The target is an XRE family transcriptional regulator from Paenibacillus.

Target sequence: MDLHPGEIMKLCRIRKKLSQEKLAIDINEIYLAQLTYQMQISRIEAGIEEPNEQLKSAIERALGRLIWTQNNKEA

Starting nanobody, numbered sequentially along the chain: DVQLVESGGGLVQAGGSLGLSCAASGTSISFGPTGWYRQAPGKQREMVATSLIGGRILYADSAKGRFTISRDNAKNTVYLQMNSLKPEDTAVYYCNYRVKSSSGEVLEYWGQGTQVTVSS

Predicted starting complex, target first:
Amino acid sequence: MDLHPGEIMKLCRIRKKLSQEKLAIDINEIYLAQLTYQMQISRIEAGIEEPNEQLKSAIERALGRLIWTQNNKEA
Amino acid sequence: DVQLVESGGGLVQAGGSLGLSCAASGTSISFGPTGWYRQAPGKQREMVATSLIGGRILYADSAKGRFTISRDNAKNTVYLQMNSLKPEDTAVYYCNYRVKSSSGEVLEYWGQGTQVTVSS
């Protein structure tokens, strides 16, 4: 059973002991911009919101793990 | 006219160590986040380590406990010390720098990359 990307993101975040707010802060510091906020992280993890490509990349950079491109079964 | 030039890559046996350098010119790396990324053949580029403004450091799960990022402001250089290397660490390693310009625009720079190959 494959996990939804939001579920994978949540597991990665929890393993790093980060709150959703702290993850948003880390993303914004990496990008020097208000790229996201806590509630947007929450909606993405719940599968309610699909992040745009910039935010996907930002989340992956902050967590140090590929999430949306991790399943390169067929590139 | 910002340039980032990586060096220090090479061939190393599993379990070994290797130090990478990224020399910056045209700006001071103290004004923004600086980091290391890597890309293995057929895979997407991924973050390895990032040094944020104010000294906080982020590591990928795969690097934590083995890799150390550091800066030398006098040499305008960022380093990545890699210990306990594994074949899975084989990749081209890239230096990255982001900075906010005087006009408020966020600029991003990448180096050319340096190859790291870890043999079993």

All structures and binding outcomes here are computed predictions, and none has been measured.

## Variant 1: position 58

The swap is leucine 58 to asparagine, in the binder's CDR2. The starting design, our first incumbent, has no reliable placement on the target, so its contacts are unknown. The variant comes out behind in the prediction. It is just as hard to place, which leaves the drop unexplained.

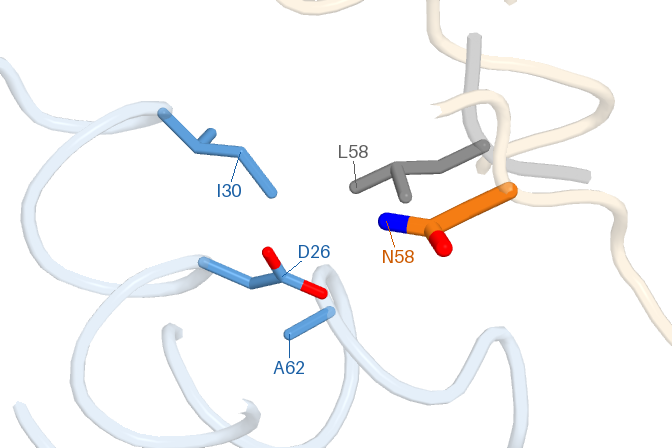
Leucine 58 to asparagine with target Asp26, Ile30 and Ala62, showing the old side chain in gray, the new in orange and the target in blue. Dashes in these pictures mark polar contacts in a single prediction; the description keeps to bonds found in a majority of the models.

## Variant 2: position 56

Arginine 56 to glycine removes a charged CDR2 side chain with no known partner. The prediction puts this variant behind, again without a trustworthy pose to show why.

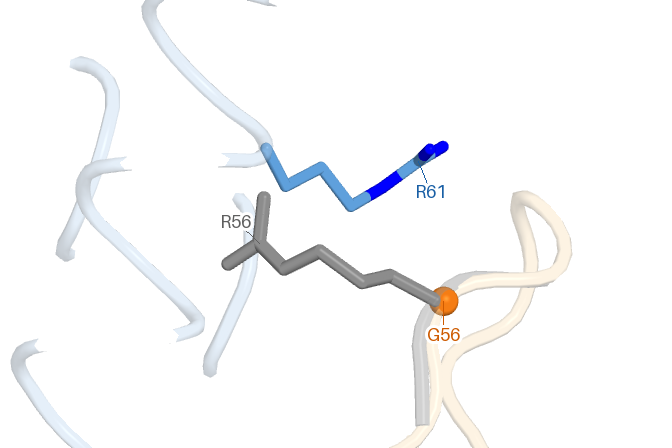
Arginine 56 to glycine with target Arg61, the old binder laid onto the new pose.

## Variant 3: positions 33, 56 and 106

Each binder loop takes a swap: proline 33 to serine, arginine 56 to leucine and valine 106 to serine. Together they come out behind in the prediction. Placement stays uncertain, and no single swap can be blamed.

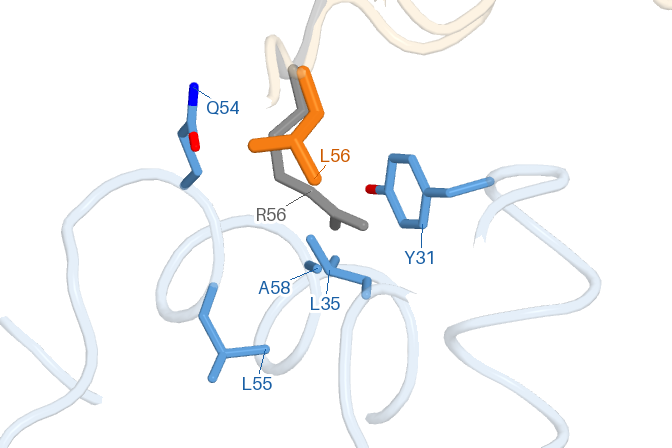
Arginine 56 to leucine with target Tyr31, Leu35, Gln54, Leu55 and Ala58, the old binder laid onto the new pose.

## Variant 4: positions 100, 105 and 107

CDR3, also without known contacts, changes lysine 100 to arginine, glutamate 105 to threonine and leucine 107 to alanine. The result is about level in the prediction. No dependable pose emerges, and the starting design stays.

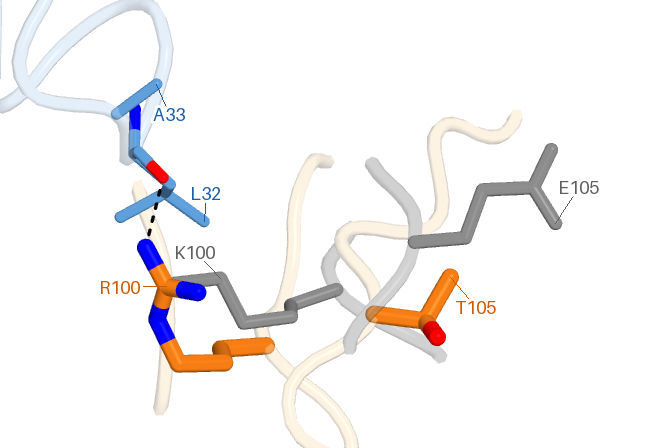
Lysine 100 to arginine and glutamate 105 to threonine, with target Leu32 and Ala33.

## Variant 5: position 96

Asparagine 96 to aspartate adds a negative charge at the base of CDR3, where no contact has been established. It comes out ahead in the prediction and becomes the incumbent. The binder now has a credible pose, with Asp96 forming a salt bridge to target Arg61. Since the side chain hardly changes shape, the charge probably supplies the anchor.

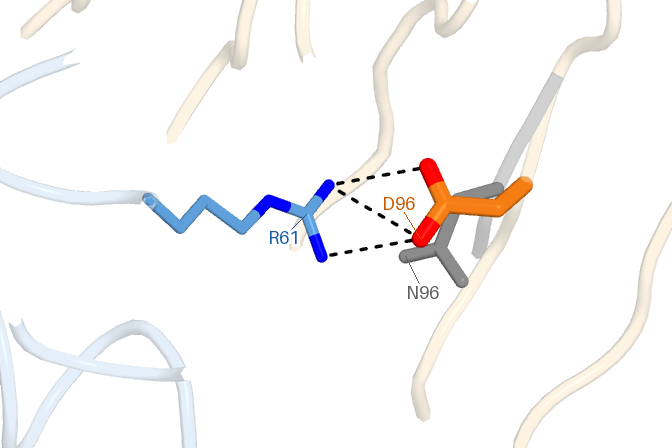
Asparagine 96 to aspartate with target Arg61.

## Variant 6: position 98

The swap is arginine 98 to serine. In the incumbent, this CDR3 arginine hydrogen-bonds to the backbone of target Ile30, rests against Tyr31 and sits near the similarly charged Arg61. The variant falls far behind in the prediction and loses its defined pose. Serine removes the repulsion but is probably too small and polar to cover this hydrophobic patch.

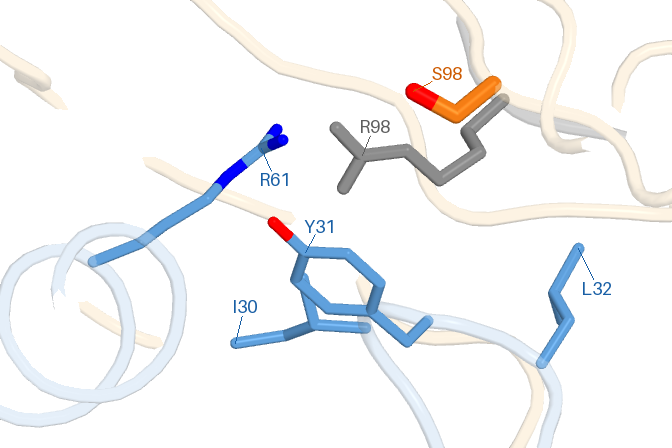
Arginine 98 to serine with target Ile30, Tyr31, Leu32 and Arg61, the variant laid onto the earlier pose.

## Variant 7: positions 56, 96 and 108

This variant combines arginine 56 to glycine, aspartate 96 to phenylalanine and glutamate 108 to proline. Binder Arg56 pairs with target Asp26 while lying against the positive Lys22. Binder Asp96 bridges to target Arg61, which Glu108 just grazes. In the prediction the trio comes out behind, with no reliable placement. Removing two salt bridges at once is a plausible cause.

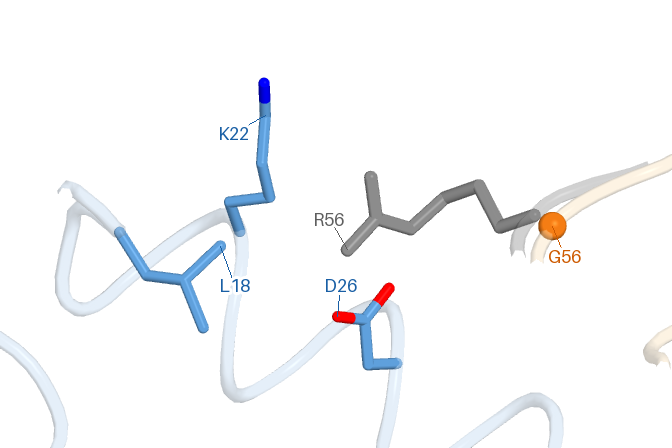
Arginine 56 to glycine with target Leu18, Lys22 and Asp26, the variant laid onto the earlier pose.

## Variant 8: positions 34, 50 and 99

The swaps are threonine 34 to aspartate, threonine 50 to glutamate and valine 99 to tyrosine. Binder Thr50 lies against target Arg61 and hydrogen-bonds to it, while Thr34 only brushes that arginine and Val99 brushes target Leu32. The combination comes out behind in the prediction, and its pose is uncertain. Two more acids may crowd the space around Arg61, though the tyrosine could also be responsible.

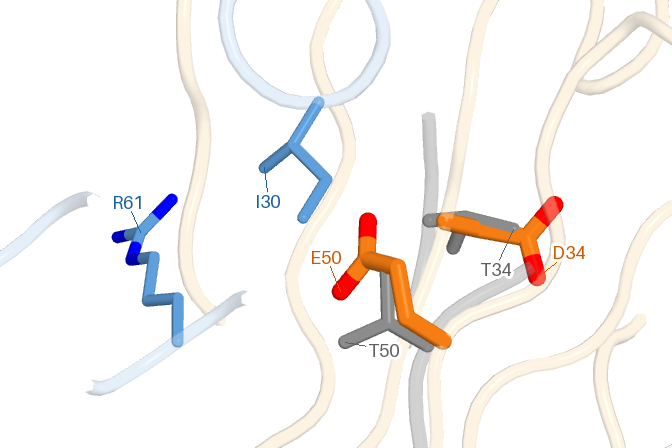
Threonine 50 to glutamate and threonine 34 to aspartate, with target Ile30 and Arg61.

## Variant 9: position 52

Leucine 52 to methionine alters a CDR2 residue that rests on target Glu29 and Ile30. The prediction puts it ahead, so Met52 joins Asp96 in the incumbent. Methionine keeps both contacts and also reaches target Asp26. Its longer, flexible chain probably follows the helix surface more closely.

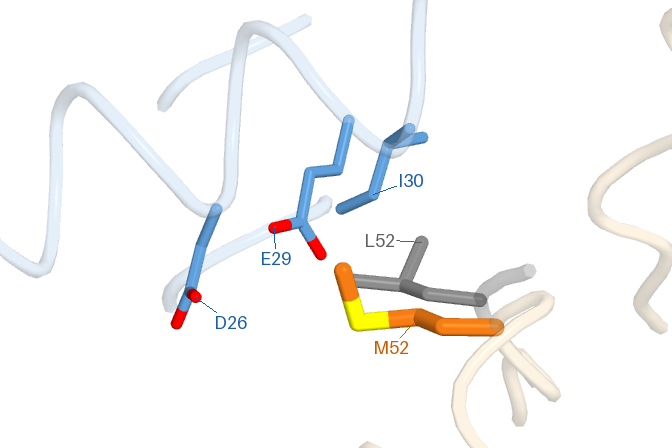
Leucine 52 to methionine with target Asp26, Glu29 and Ile30.

## Variant 10: positions 34, 98 and 106

Here the swaps are threonine 34 to alanine, arginine 98 to isoleucine and valine 106 to proline. Binder Thr34 grazes target Arg61, Arg98 lies on target Tyr31 near the positive Arg61, and Val106 meets target Leu32. The variant comes out far ahead in the prediction, and all three swaps enter the incumbent.

Ile98 spans target Ile30, Tyr31 and Leu32, while Ala34 and Pro106 keep their predecessors' contacts. Elsewhere, binder Glu108 gains a salt bridge to target Arg61 and Gln44 reaches target Leu66. Binder Met52 loses touch with target Asp26, and Lys100 loses a hydrogen bond to the backbone of target Leu32. Replacing a repelled charge with a hydrophobic group at 98 is an attractive explanation, but no swap is isolated.

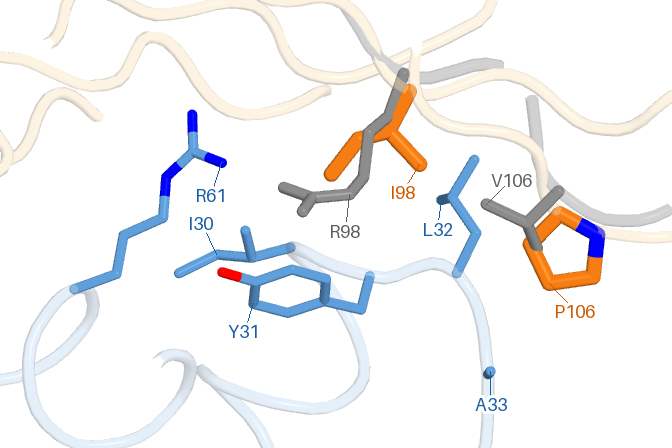
Arginine 98 to isoleucine and valine 106 to proline, with target Ile30, Tyr31, Leu32, Ala33 and Arg61.

## Variant 11: position 35

Glycine 35 to isoleucine adds a branched side chain where CDR1 just reaches target Arg61. This comes out far behind in the prediction, with no convincing pose. There may be no room for bulk beside the arginine and its partners.

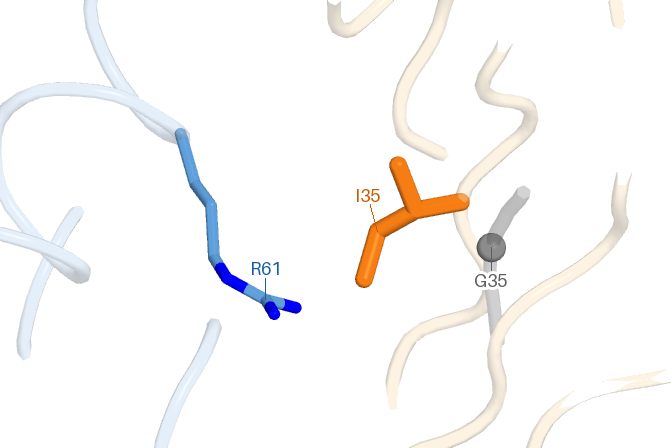
Glycine 35 to isoleucine with target Arg61.

## Variant 12: positions 53, 56 and 98

The binder takes isoleucine 53 to leucine, arginine 56 to lysine and isoleucine 98 to threonine. Its Ile53 skims target Leu32, Arg56 pairs with target Asp26, and Ile98 covers target Ile30, Tyr31 and Leu32. The prediction leaves this variant far behind. Lys56 preserves the salt bridge, Leu53 has no lasting contact, and Thr98 retains only Leu32. Reduced hydrophobic cover at 98 is the likeliest cause and would fit the serine result, although the other swaps may contribute.

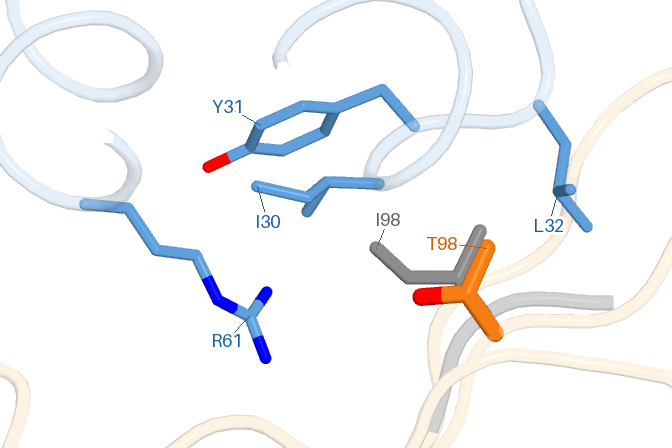
Isoleucine 98 to threonine with target Ile30, Tyr31, Leu32 and Arg61.

## Variant 13: position 32

Glycine 32 to isoleucine changes a CDR1 residue in slight contact with target Leu32. It lands far behind in the prediction. The isoleucine finds no consistent partner, and binder Pro106 shifts from target Leu32 to Ala33. The added bulk, or the loss of glycine's backbone freedom, may disturb how the loops sit.

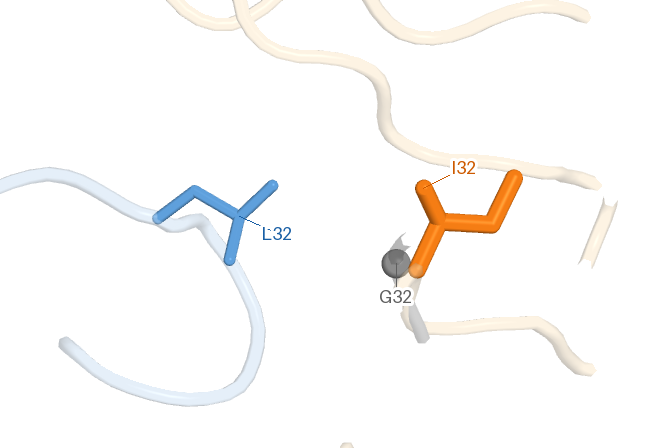
Binder glycine 32 to isoleucine with target Leu32.

## Variant 14: position 96

Aspartate 96 to glutamate lengthens an acid that bridges to target Arg61. Despite the unchanged charge, the variant comes out far behind in the prediction. Glu96 still makes its bridge, but binder Glu108 no longer does. The extra methylene probably upsets the geometry that lets two acids share one arginine.

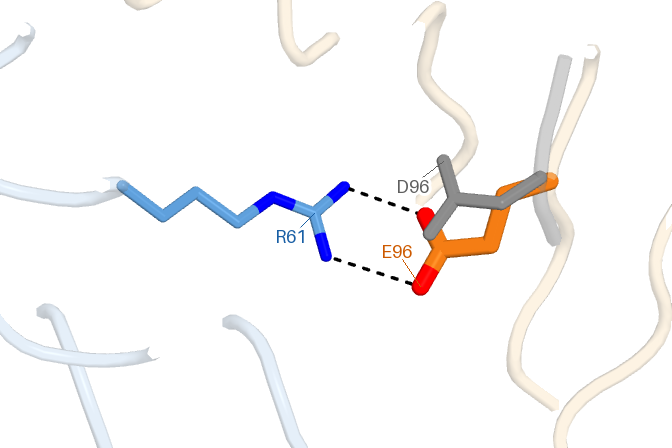
Aspartate 96 to glutamate with target Arg61.

## Variant 15: positions 56, 96 and 100

The swaps are arginine 56 to alanine, aspartate 96 to glutamate and lysine 100 to tryptophan. The old residues respectively pair with target Asp26, pair with target Arg61 and lie against target Leu32. Together the swaps come out far behind in the prediction, and the pose becomes unreliable. Glu96 alone already causes a large drop, so little can be concluded about the other two.

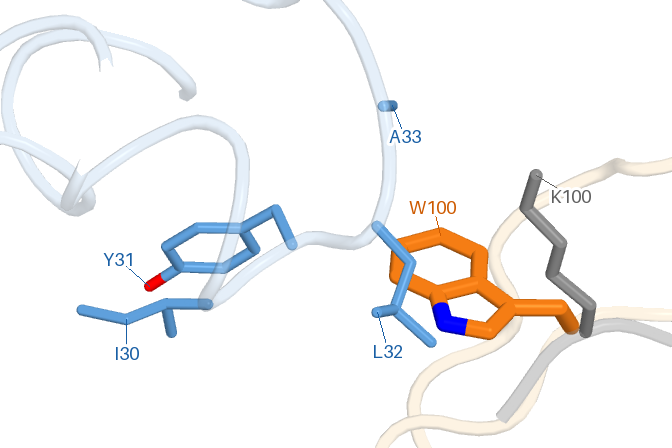
Lysine 100 to tryptophan with target Ile30, Tyr31, Leu32 and Ala33, the variant laid onto the earlier pose.

## Variant 16: position 50

Threonine 50 to glutamate, now on its own, replaces a residue that touches and hydrogen-bonds to target Arg61. The prediction puts it far behind, without a dependable placement. With binder Asp96 and Glu108 already engaging that arginine, a third acid probably brings crowding and repulsion.

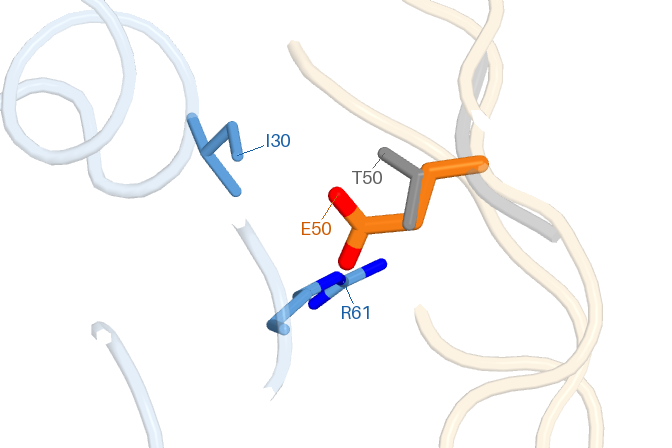
Threonine 50 to glutamate with target Ile30 and Arg61, the variant laid onto the earlier pose.

## Variant 17: positions 31, 99 and 100

This variant changes phenylalanine 31 to leucine, valine 99 to tyrosine and lysine 100 to histidine. All three border target Leu32, the lysine closely and the others lightly. It comes out far behind in the prediction and cannot be placed with confidence. The loops around Leu32 may be reshaped, but the contacts do not single out a cause.

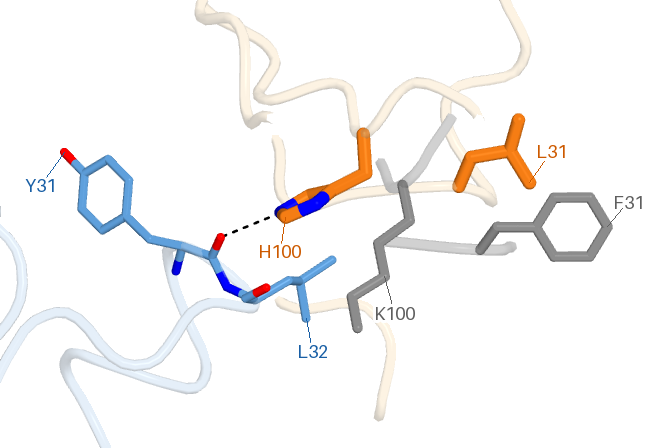
Lysine 100 to histidine and phenylalanine 31 to leucine, with target Tyr31 and Leu32.

## Variant 18: position 58

Leucine 58 to aspartate puts a charge where CDR2 rests against target Ile30. The variant ends up far behind in the prediction, with its pose unresolved. Asparagine also lost ground here, which suggests that this position needs a nonpolar side chain.

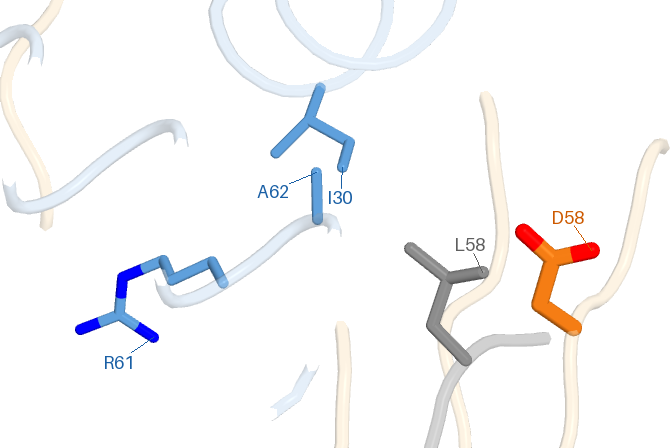
Leucine 58 to aspartate with target Ile30, Arg61 and Ala62.

## What the predictions favor

The best design is variant 10, which comes out far ahead of the start in the prediction and has a confidently modelled interface. It carries threonine 34 to alanine, leucine 52 to methionine, asparagine 96 to aspartate, arginine 98 to isoleucine and valine 106 to proline.

Final sequence: DVQLVESGGGLVQAGGSLGLSCAASGTSISFGPAGWYRQAPGKQREMVATSMIGGRILYADSAKGRFTISRDNAKNTVYLQMNSLKPEDTAVYYCDYIVKSSSGEPLEYWGQGTQVTVSS

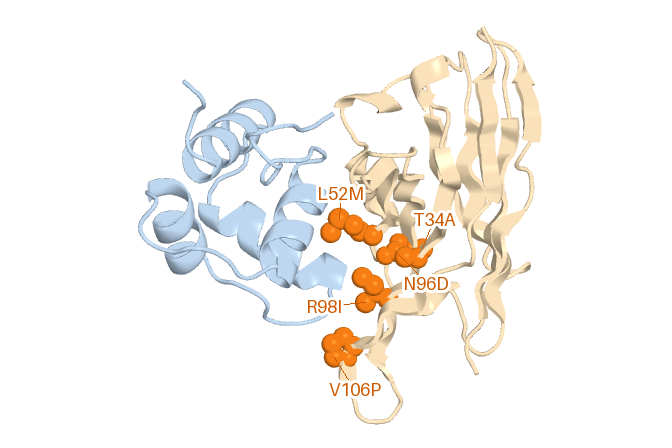
The final complex, with the target in pale blue, the binder in pale orange and side chains that differ from the start as orange spheres.

The predictions favor a precise fit around target Arg61: a short acid at binder position 96, a second acid at 108 and a small, neutral hydrogen-bonding residue at 50, with Tyr37 and Met47 lying alongside. They also favor hydrophobic cover for target Ile30, Tyr31 and Leu32, supplied by binder Pro33, Met52, Leu58, Ile98 and Pro106.

At the edges, binder Arg56 pairs with target Asp26, binder Asp61 pairs with target Lys16, and binder Gln44 and Glu46 meet target Leu66. The individual worth of these contacts is not established.

The changes to avoid, on these predictions, are a longer acid at binder position 96, an extra acid at 50, small polar residues at 58 or 98, and bulk in place of the glycines at 32 and 35.